# An antibody Fv against a Bacteroidota DUF4406 domain-containing protein

Target sequence: MKKCYIAGYIGDLPAEIYTANFEAAKQEVIALGFEPVSPLDLPHCHNRTWCDYMREDLIALLSCHSVYALRNWRKSPGATIEINLALSVGIHIIHQL

Starting Fv: VH: QVQLQESGPGLVKPSQTLSLTCTVSGYSITSELLWNWIRQHPGKGLEWIGYINSVGVTEYNPSLKSRVTISRDTSKNQFSLKLSSVTAADTAVYYCARLGGKHQYWGQGTLVTVSS VL: DVVMTQSPLSLPVTLGQPASISCRSSQSLSHGNVNNYLEWFQQRPGQSPRLLIYGVSYRASGVPDRFSGSGSGTDFTLKISRVEAEDVGVYYCYQTFTSPDTFGQGTKLEIK

A model of the two together, with the target as the first chain:
């Protein structure tokens, strides 16, 4: 099954908000017939810098066939990097409604 | 404590460029947040102009996109607004704001009048 | 653009009484089971706006619990259970569902 990376905004949103957004995105990706890859599920342990998390997230993205861009993705510096990388390397971008 | 402060000319002539700067203290503009410009016309409501994020990506209100530029100077911890070809319709109080989350900060606002 | 329509535009209220402000969007702000793209701002006379409610129903830090938000789809409501003198000002709804972000026209709350 092809993997689809979920790119979206977390920022300083409360956990109840961003968790709901990413869980809905997982269900939408499953409904499209792909395996969802959420950065919230990745093992971000040991070193806790933004750069360390970003590198781990980019490795996961590069293992995916496509990226699912959430409607708020432009607000996220991390998602902006992910979408620009996807464009540069030919990973297909699927936009949330 | 986080503080945002607008600065720039209060009077601009028609057809010129409105230029404002927001100075941020107590917080780095390179954090993962959105740095916005919003304006409020006399006796009217609020209009979102656009934002710049922590890596320099911008998004603008389509109604203003052809005339607006938002930029940043990370060495001074500032972000700026330029609005070209102004008319009397651009007279407003301009706010800089950190939006996006349960903690939001607004500058006190600066009135810019476009008049001959 | 999503048009946000507030009602009423002027709201005179007696101190201690409840107040209710309606905000209607020109398209649904819900996506699947997610309903969190609506915020409320307060602008007291002579002051900058401040966040009251985010995610439809969550109070921002420092906002009294007499303020509550509700709604889904196209219809949203801000309620003040007991109006106090400090509540005078203009209230705006604001959507973050679709770019550009847009505000309602504002509701001016006054003490009569």
């Amino acid at each position: 099954m092809k993997k689809c990376y979920i790119a979206g905004y977390i920022g300083d949103l409360p956990a109840e908000i961003y968790t709901a957004n990413f869980e809905a995105a997982k269900q939408e990706v499953i409904a499209l017939g792909f395996e969802p890859v959420s950065p919230l599920d990745l093992p971000h342990c040991h070193n806790r810098t933004w750069c360390d998390y970003m590198r781990e997230d980019l490795i996961a993205l590069l293992s995916c066939h496509s990226v699912y861009a959430l409607r708020n993705w432009r607000k996220s510096p991390g998602a902006t990097i992910e979408i620009n990388l996807a464009l540069s390397v030919g990973i297909h971008i699927i936009h949330q409604l | 404590q986080v503080q945002l402060q607008e600065s720039g000319p209060g009077l601009v002539k028609p057809s010129q460029t409105l230029s404002l700067t927001c100075t941020v203290s107590g917080y780095s503009i390179t954090s993962e947040l959105l740095w916005n410009w919003i304006r409020q016309h006399p006796g009217k409501g609020l209009e979102w102009i656009g934002y710049i994020n922590s890596v320099g990506v911008t998004e603008y209100n389509p109604s203003l996109k052809s005339r607006v530029t938002i930029s940043r100077d990370t060495s001074k911890n500032q972000f700026s607004l330029k609005l070209s070809s102004v008319t009397a319709a651009d007279t407003a109080v301009y706010y800089c704001a950190r939006l996006g989350g349960k903690h939001q900060y607004w500058g006190q606002g600066t009135l810019v009048t476009v008049s001959s | 653009d999503v048009v946000m329509t507030q009602s009423p535009l002027s709201l005179p209220v007696t101190l201690g009484q409840p107040a209710s402000i309606s905000c209607r969007s020109s398209q649904s702000l819900s996506h699947g089971n997610v309903n969190n793209y609506l915020e409320w701002f307060q602008q007291r006379p002579g002051q900058s706006p401040r966040l009251l409610i985010y995610g439809v129903s969550y109070r921002a830090s420092g906002v009294p619990d007499r303020f509550s938000g509700s709604g889904s789809g196209t219809d949203f409501t801000l309620k003040i259970s007991r109006v106090e003198a400090e509540d005078v000002g203009v209230y705006y709804c604001y959507q973050t569902f679709t770019s550009p972000d847009t505000f309602g026209q504002g509701t001016k709350l006054e003490i009569k």

The site on the DUF4406 protein combined loops and helices. The heavy chain met target D12, P14, K75 and P77. The light chain covered target P14, the helical residues E16, I17, N21 and E28, and also R71 and the C-terminal Q96 and L97. Residues are numbered sequentially along each chain, without an antibody numbering scheme.

All structures and binding effects here were computed, and none was measured. Each design was compared with the parent sequence, meaning the best one up to that point.

## Around target K75 and P77

With heavy L34->Y and light T96->K, the parent sequence was predicted to remain by far the better binder. Heavy L34 in CDR-H1 had rested against target K75, which light T96 in CDR-L3 only grazed. The variant could not be placed reliably on the target. Tyrosine may have crowded the lysine, or the new positive charge may have repelled it, but the pair did not separate these possibilities.

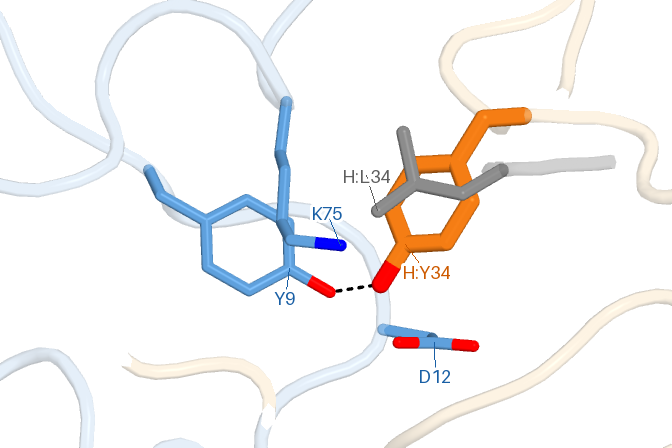
Heavy L34->Y near target Y9, D12 and K75, with the old side chain gray, the new one orange and target residues blue. The close-ups each come from a single predicted structure, whose polar contacts are dashed; the text follows the consensus of the predictions, so the two can differ.

Against the same baseline, heavy S54->F with light Y54->S sharply lowered predicted affinity. Heavy S54 in CDR-H2 had lain at the edge of target P77, while light Y54, a framework residue, covered target P14 and I17. One mutation added bulk where there had been little contact, and the other stripped a ring from a nonpolar patch. Either might explain why no convincing complex emerged.

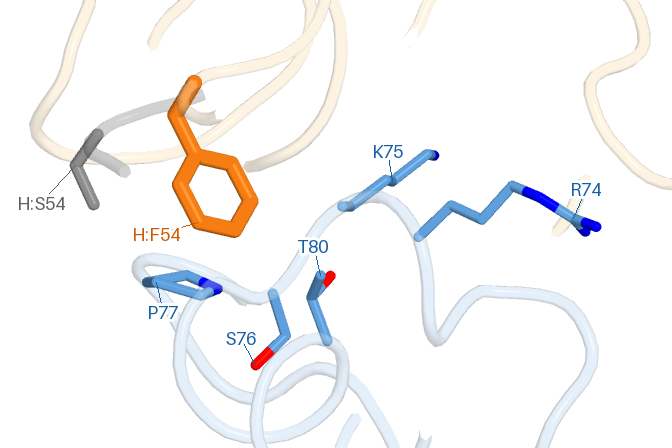
Heavy S54->F beside target R74, K75, S76, P77 and T80.

## The target's C terminus and the helix carrying I17

In simulations, the light H31->F variant was predicted to bind far less favorably than the parent sequence. This CDR-L1 histidine had hydrogen-bonded to target E28 and Q96 and lain against both, as well as target L97. Phenylalanine offers a ring with no hydrogen-bonding atoms, and the binding mode became uncertain, suggesting that the position needed polarity as well as shape.

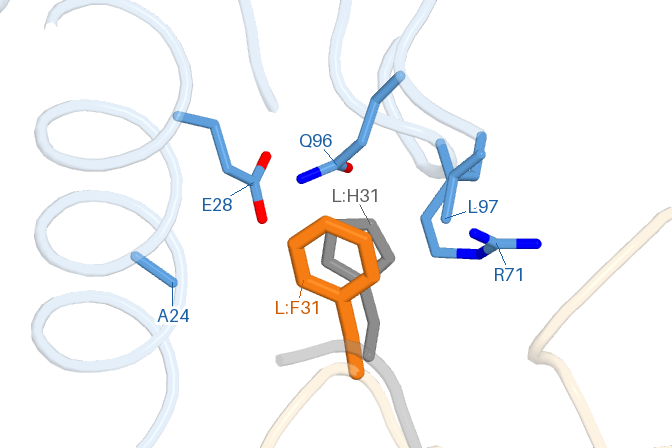
Light H31->F, laid onto the earlier design's pose, with target A24, E28, R71, Q96 and L97.

Following light Y58->N, the Fv was expected to bind much less tightly. The CDR-L2 tyrosine had leaned on target E16 and I17. Asparagine is shorter and more polar, and probably could not cover that stretch of helix, although the model was too uncertain to show where it sat.

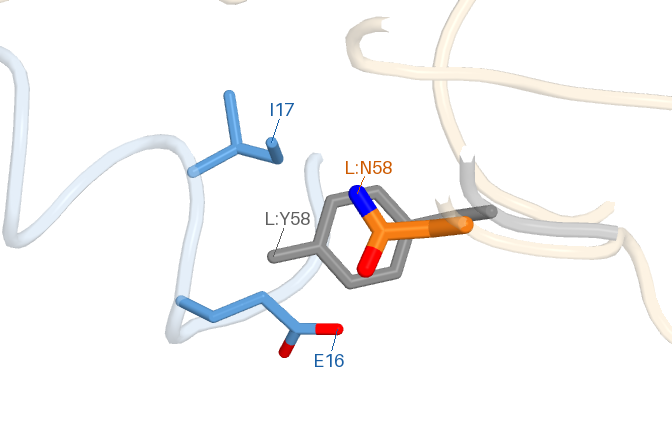
Light Y58->N next to target E16 and I17.

Heavy Y51->S with light Y54->N left the parent sequence far ahead as a predicted binder. Heavy Y51 in CDR-H2 had pressed against target K75, and light Y54 against target P14 and I17. With both rings replaced by small polar groups, no dependable pose was found. Lost packing was a plausible cause, but neither loss was tested alone.

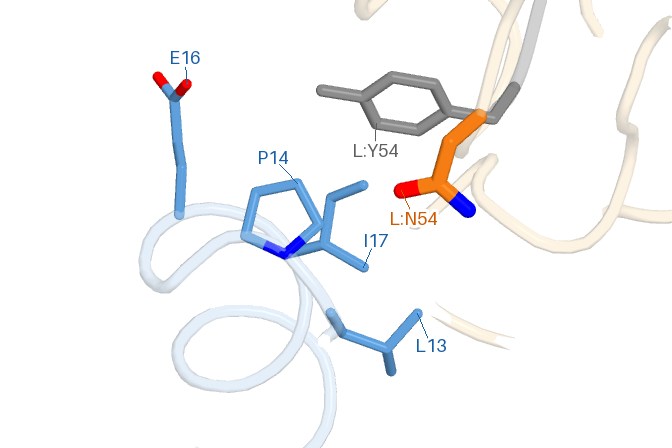
Light Y54->N with target L13, P14, E16 and I17.

Relative to the parent sequence, light N36->G greatly reduced computed affinity. The CDR-L1 asparagine had touched target I17 and hydrogen-bonded to target N21. Glycine has no side chain for either job and may also have loosened the loop, which would fit the poorly defined complex.

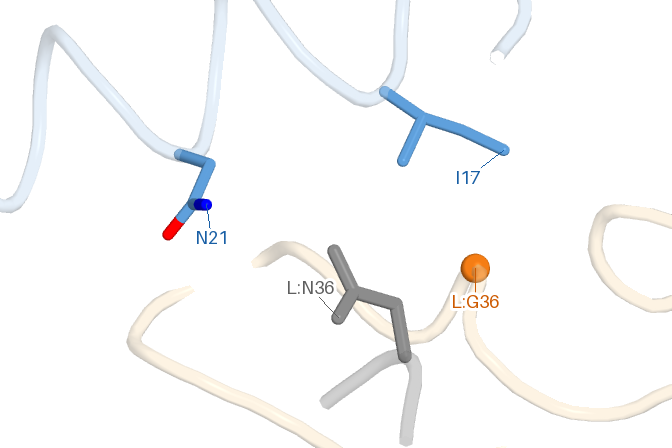
Light N36->G facing target I17 and N21.

## Target R71 and the surrounding contacts

The light T98->D variant was predicted to bind more favorably than the parent sequence. The CDR-L3 threonine had hydrogen-bonded to target R71, whereas the aspartate only brushed it, so direct contacts did not explain the gain. A negative charge near the arginine may have helped, since electrostatic attraction does not require close contact. This design became the parent sequence.

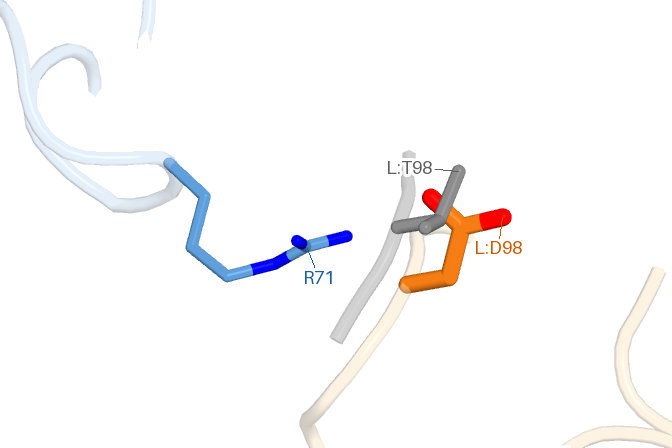
Light T98->D beside target R71.

After heavy Y51->W and light H31->F, the Fv was predicted to bind less tightly. Tryptophan kept the tyrosine's contact with target K75 and extended it to target R74, while the backbone of heavy T58 gained a hydrogen bond to that arginine. Light F31 still lay against target E28 and Q96, but the histidine's hydrogen bonds to them and to the backbone of target L97 were gone. Those losses were the likelier cause, and neither mutation was kept.

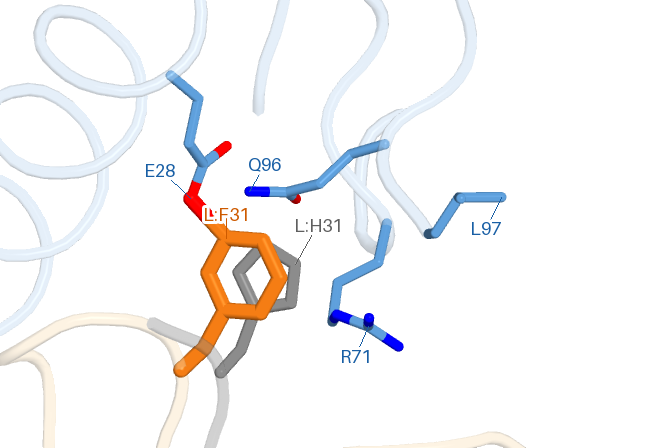
Light H31->F with target E28, R71, Q96 and L97.

Light T96->Y with light F97->Y was far outperformed by the parent sequence in the predictions. Light T96 had scarcely reached target K75, while light F97 lay against target R71 and hydrogen-bonded to it through the backbone. The variant had no well-supported pose. Extra bulk may have displaced CDR-L3, although either tyrosine could have been responsible.

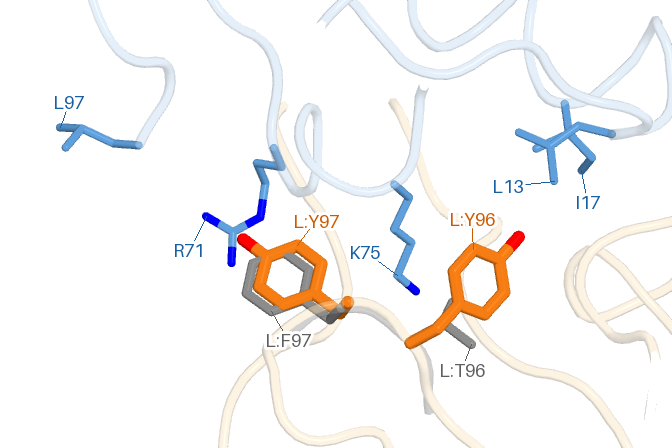
Light F97->Y and T96->Y among target L13, I17, R71, K75 and L97.

Heavy R98->L with light V34->T brought modelled affinity far below the parent baseline, and the docking became uncertain. Heavy R98 in CDR-H3 had formed a salt bridge with target D12, which leucine cannot do. Light V34 in CDR-L1 had only skimmed target A20, N21 and A24. The missing charge pair was the obvious suspect, but the polar threonine could also have contributed.

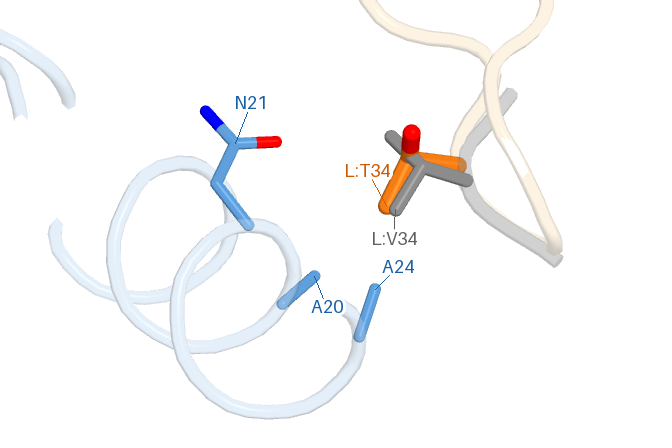
Light V34->T opposite target A20, N21 and A24.

Simulated alone on the parent sequence carrying light D98, light H31->F gave far less favorable computed binding. The histidine had hydrogen-bonded to target E28, Q96 and the backbone of L97, and without it the Fv found no credible placement. Every design with this phenylalanine had fallen behind, supporting a need for hydrogen bonding here.

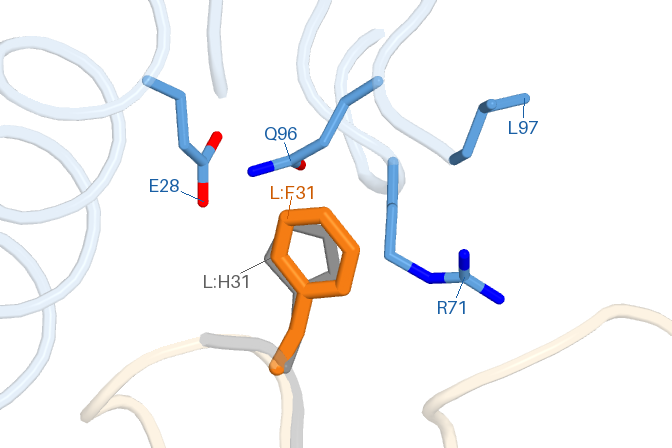
Light H31->F near target E28, R71, Q96 and L97.

## The heavy-chain loops and their light-chain partners

Following heavy G100->Y and light V34->S, binding was expected to be much weaker. Heavy G100 in CDR-H3 had made only glancing contact with target D12, L13 and P14, as had light V34 with target A20, N21 and A24. The complex could not be modelled with confidence, and these faint contacts did not reveal which mutation mattered.

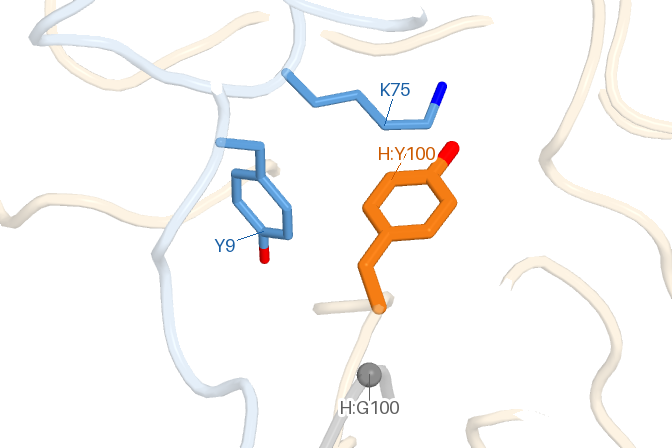
Heavy G100->Y with target Y9 and K75.

With heavy Y51->W and heavy V55->I, the design outperformed the parent sequence as a predicted binder. Tryptophan lay against target K75, as tyrosine had. In the same CDR-H2 loop, isoleucine retained the valine's contact with target P77 and also reached target T80. Elsewhere, light D98 now formed a salt bridge with target R71. Fuller packing and this charge pair could account for the gain, though neither mutation could be credited alone. Both entered the parent sequence.

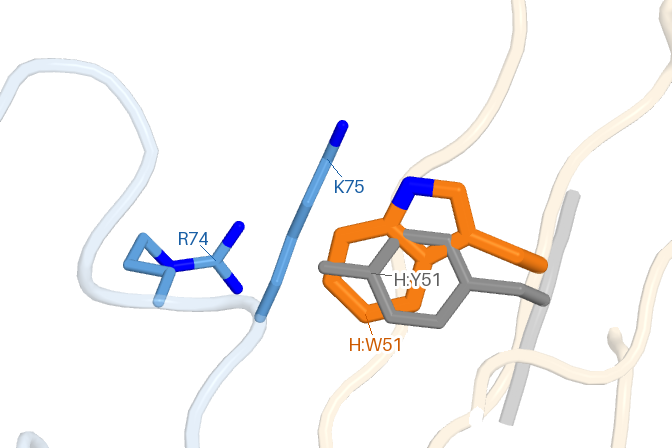
Heavy Y51->W beside target R74 and K75.

Against this new baseline, light G55->S lowered predicted affinity by a wide margin. The CDR-L2 glycine had hardly met target I17. Serine packed against it, and light V34 gained contact with target N21. However, neighboring light Y54 lost both its packing on target I17 and its hydrogen bond to target E16. Even this small side chain seemed to disturb a more valuable interaction next door.

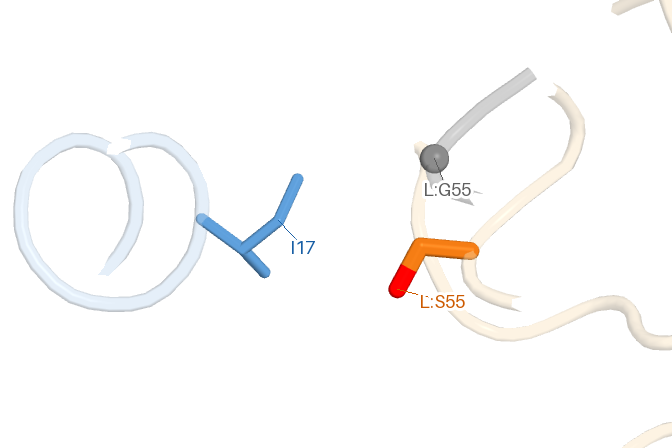
Light G55->S next to target I17.

In simulations, the variant with heavy W51->Q and light F97->K was predicted to bind far less favorably and had no trustworthy pose. Heavy W51 had lain against target K75, and light F97 against target R71. Aromatic rings suit the long stems of these basic residues. Both rings were removed, and the new lysine may also have repelled the target arginine, so the cause could not be narrowed to one mutation.

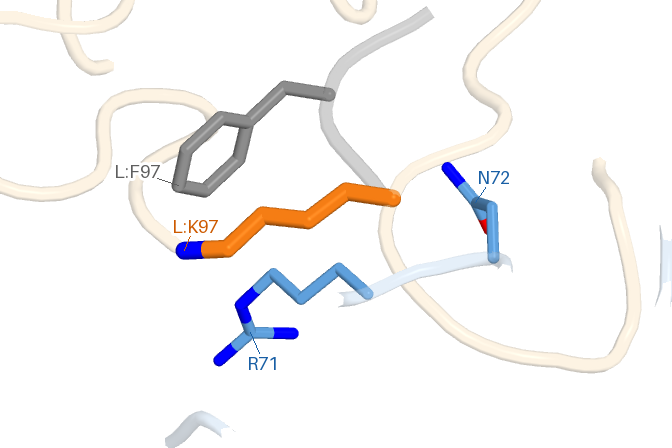
Light F97->K near target R71 and N72.

After heavy L34->I and heavy G100->Y, the Fv was predicted to bind more tightly than the parent sequence. Isoleucine preserved the leucine's contact with target K75 and added target Y9. Tyrosine packed against target K75, whereas glycine had merely skirted target D12, L13 and P14. Together they appeared to enclose the lysine more fully, and both were kept. The earlier setback with heavy G100->Y may therefore have reflected light V34->S or the different surrounding residues, including heavy L34.

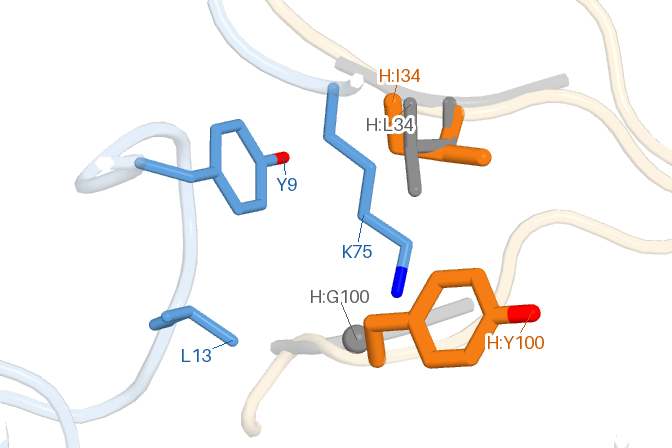
Heavy G100->Y and L34->I around target Y9, L13 and K75.

## The whole interface

That last design was the best overall, with a confidently modelled interface and far better predicted binding than the starting Fv. It carried heavy L34->I, Y51->W, V55->I and G100->Y, plus light T98->D.

Final Fv: VH: QVQLQESGPGLVKPSQTLSLTCTVSGYSITSELIWNWIRQHPGKGLEWIGWINSIGVTEYNPSLKSRVTISRDTSKNQFSLKLSSVTAADTAVYYCARLYGKHQYWGQGTLVTVSS VL: DVVMTQSPLSLPVTLGQPASISCRSSQSLSHGNVNNYLEWFQQRPGQSPRLLIYGVSYRASGVPDRFSGSGSGTDFTLKISRVEAEDVGVYYCYQTFDSPDTFGQGTKLEIK

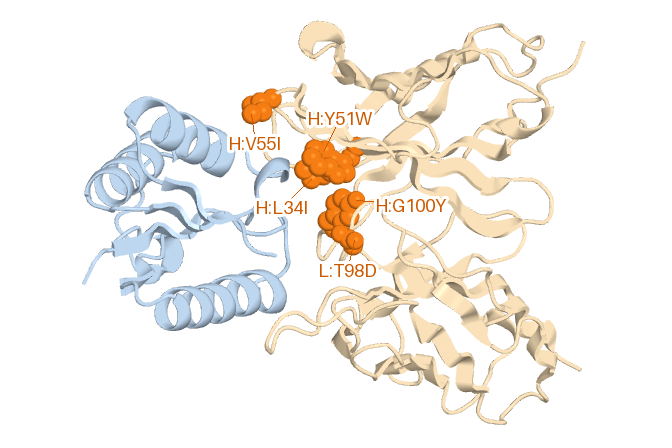
The whole final complex, with the target pale blue, the Fv pale orange and the side chains that differ from the start as orange spheres.

## What the target wants from a binder

The predictions favored nonpolar and aromatic side chains around target K75, supplied by heavy I34, W51 and Y100, with heavy I55 covering target P77 and T80. These arrived in pairs, so their individual contributions remained uncertain. Opposite charges suited the surrounding target residues: light D98 paired with target R71, heavy R98 with target D12, and, in the final model, heavy E59 with target R74.

On the light chain, the predictions favored keeping the hydrogen-bonding H31 against target E28, Q96 and L97, and N36 against target N21. They also favored rings at light Y54 and Y58 over target P14, E16 and I17, with glycine at light 55. Light F97 belonged against target R71, although it was only ever changed alongside another residue.

The clearest things to avoid, by prediction, were phenylalanine at light 31, glycine at light 36, serine at light 55 and asparagine at light 58. Paired mutations also argued, less directly, against replacing other interface rings with polar side chains, putting lysine near target R71 or K75, adding tyrosine at heavy 34 or light 96, and giving up the salt bridge to target D12.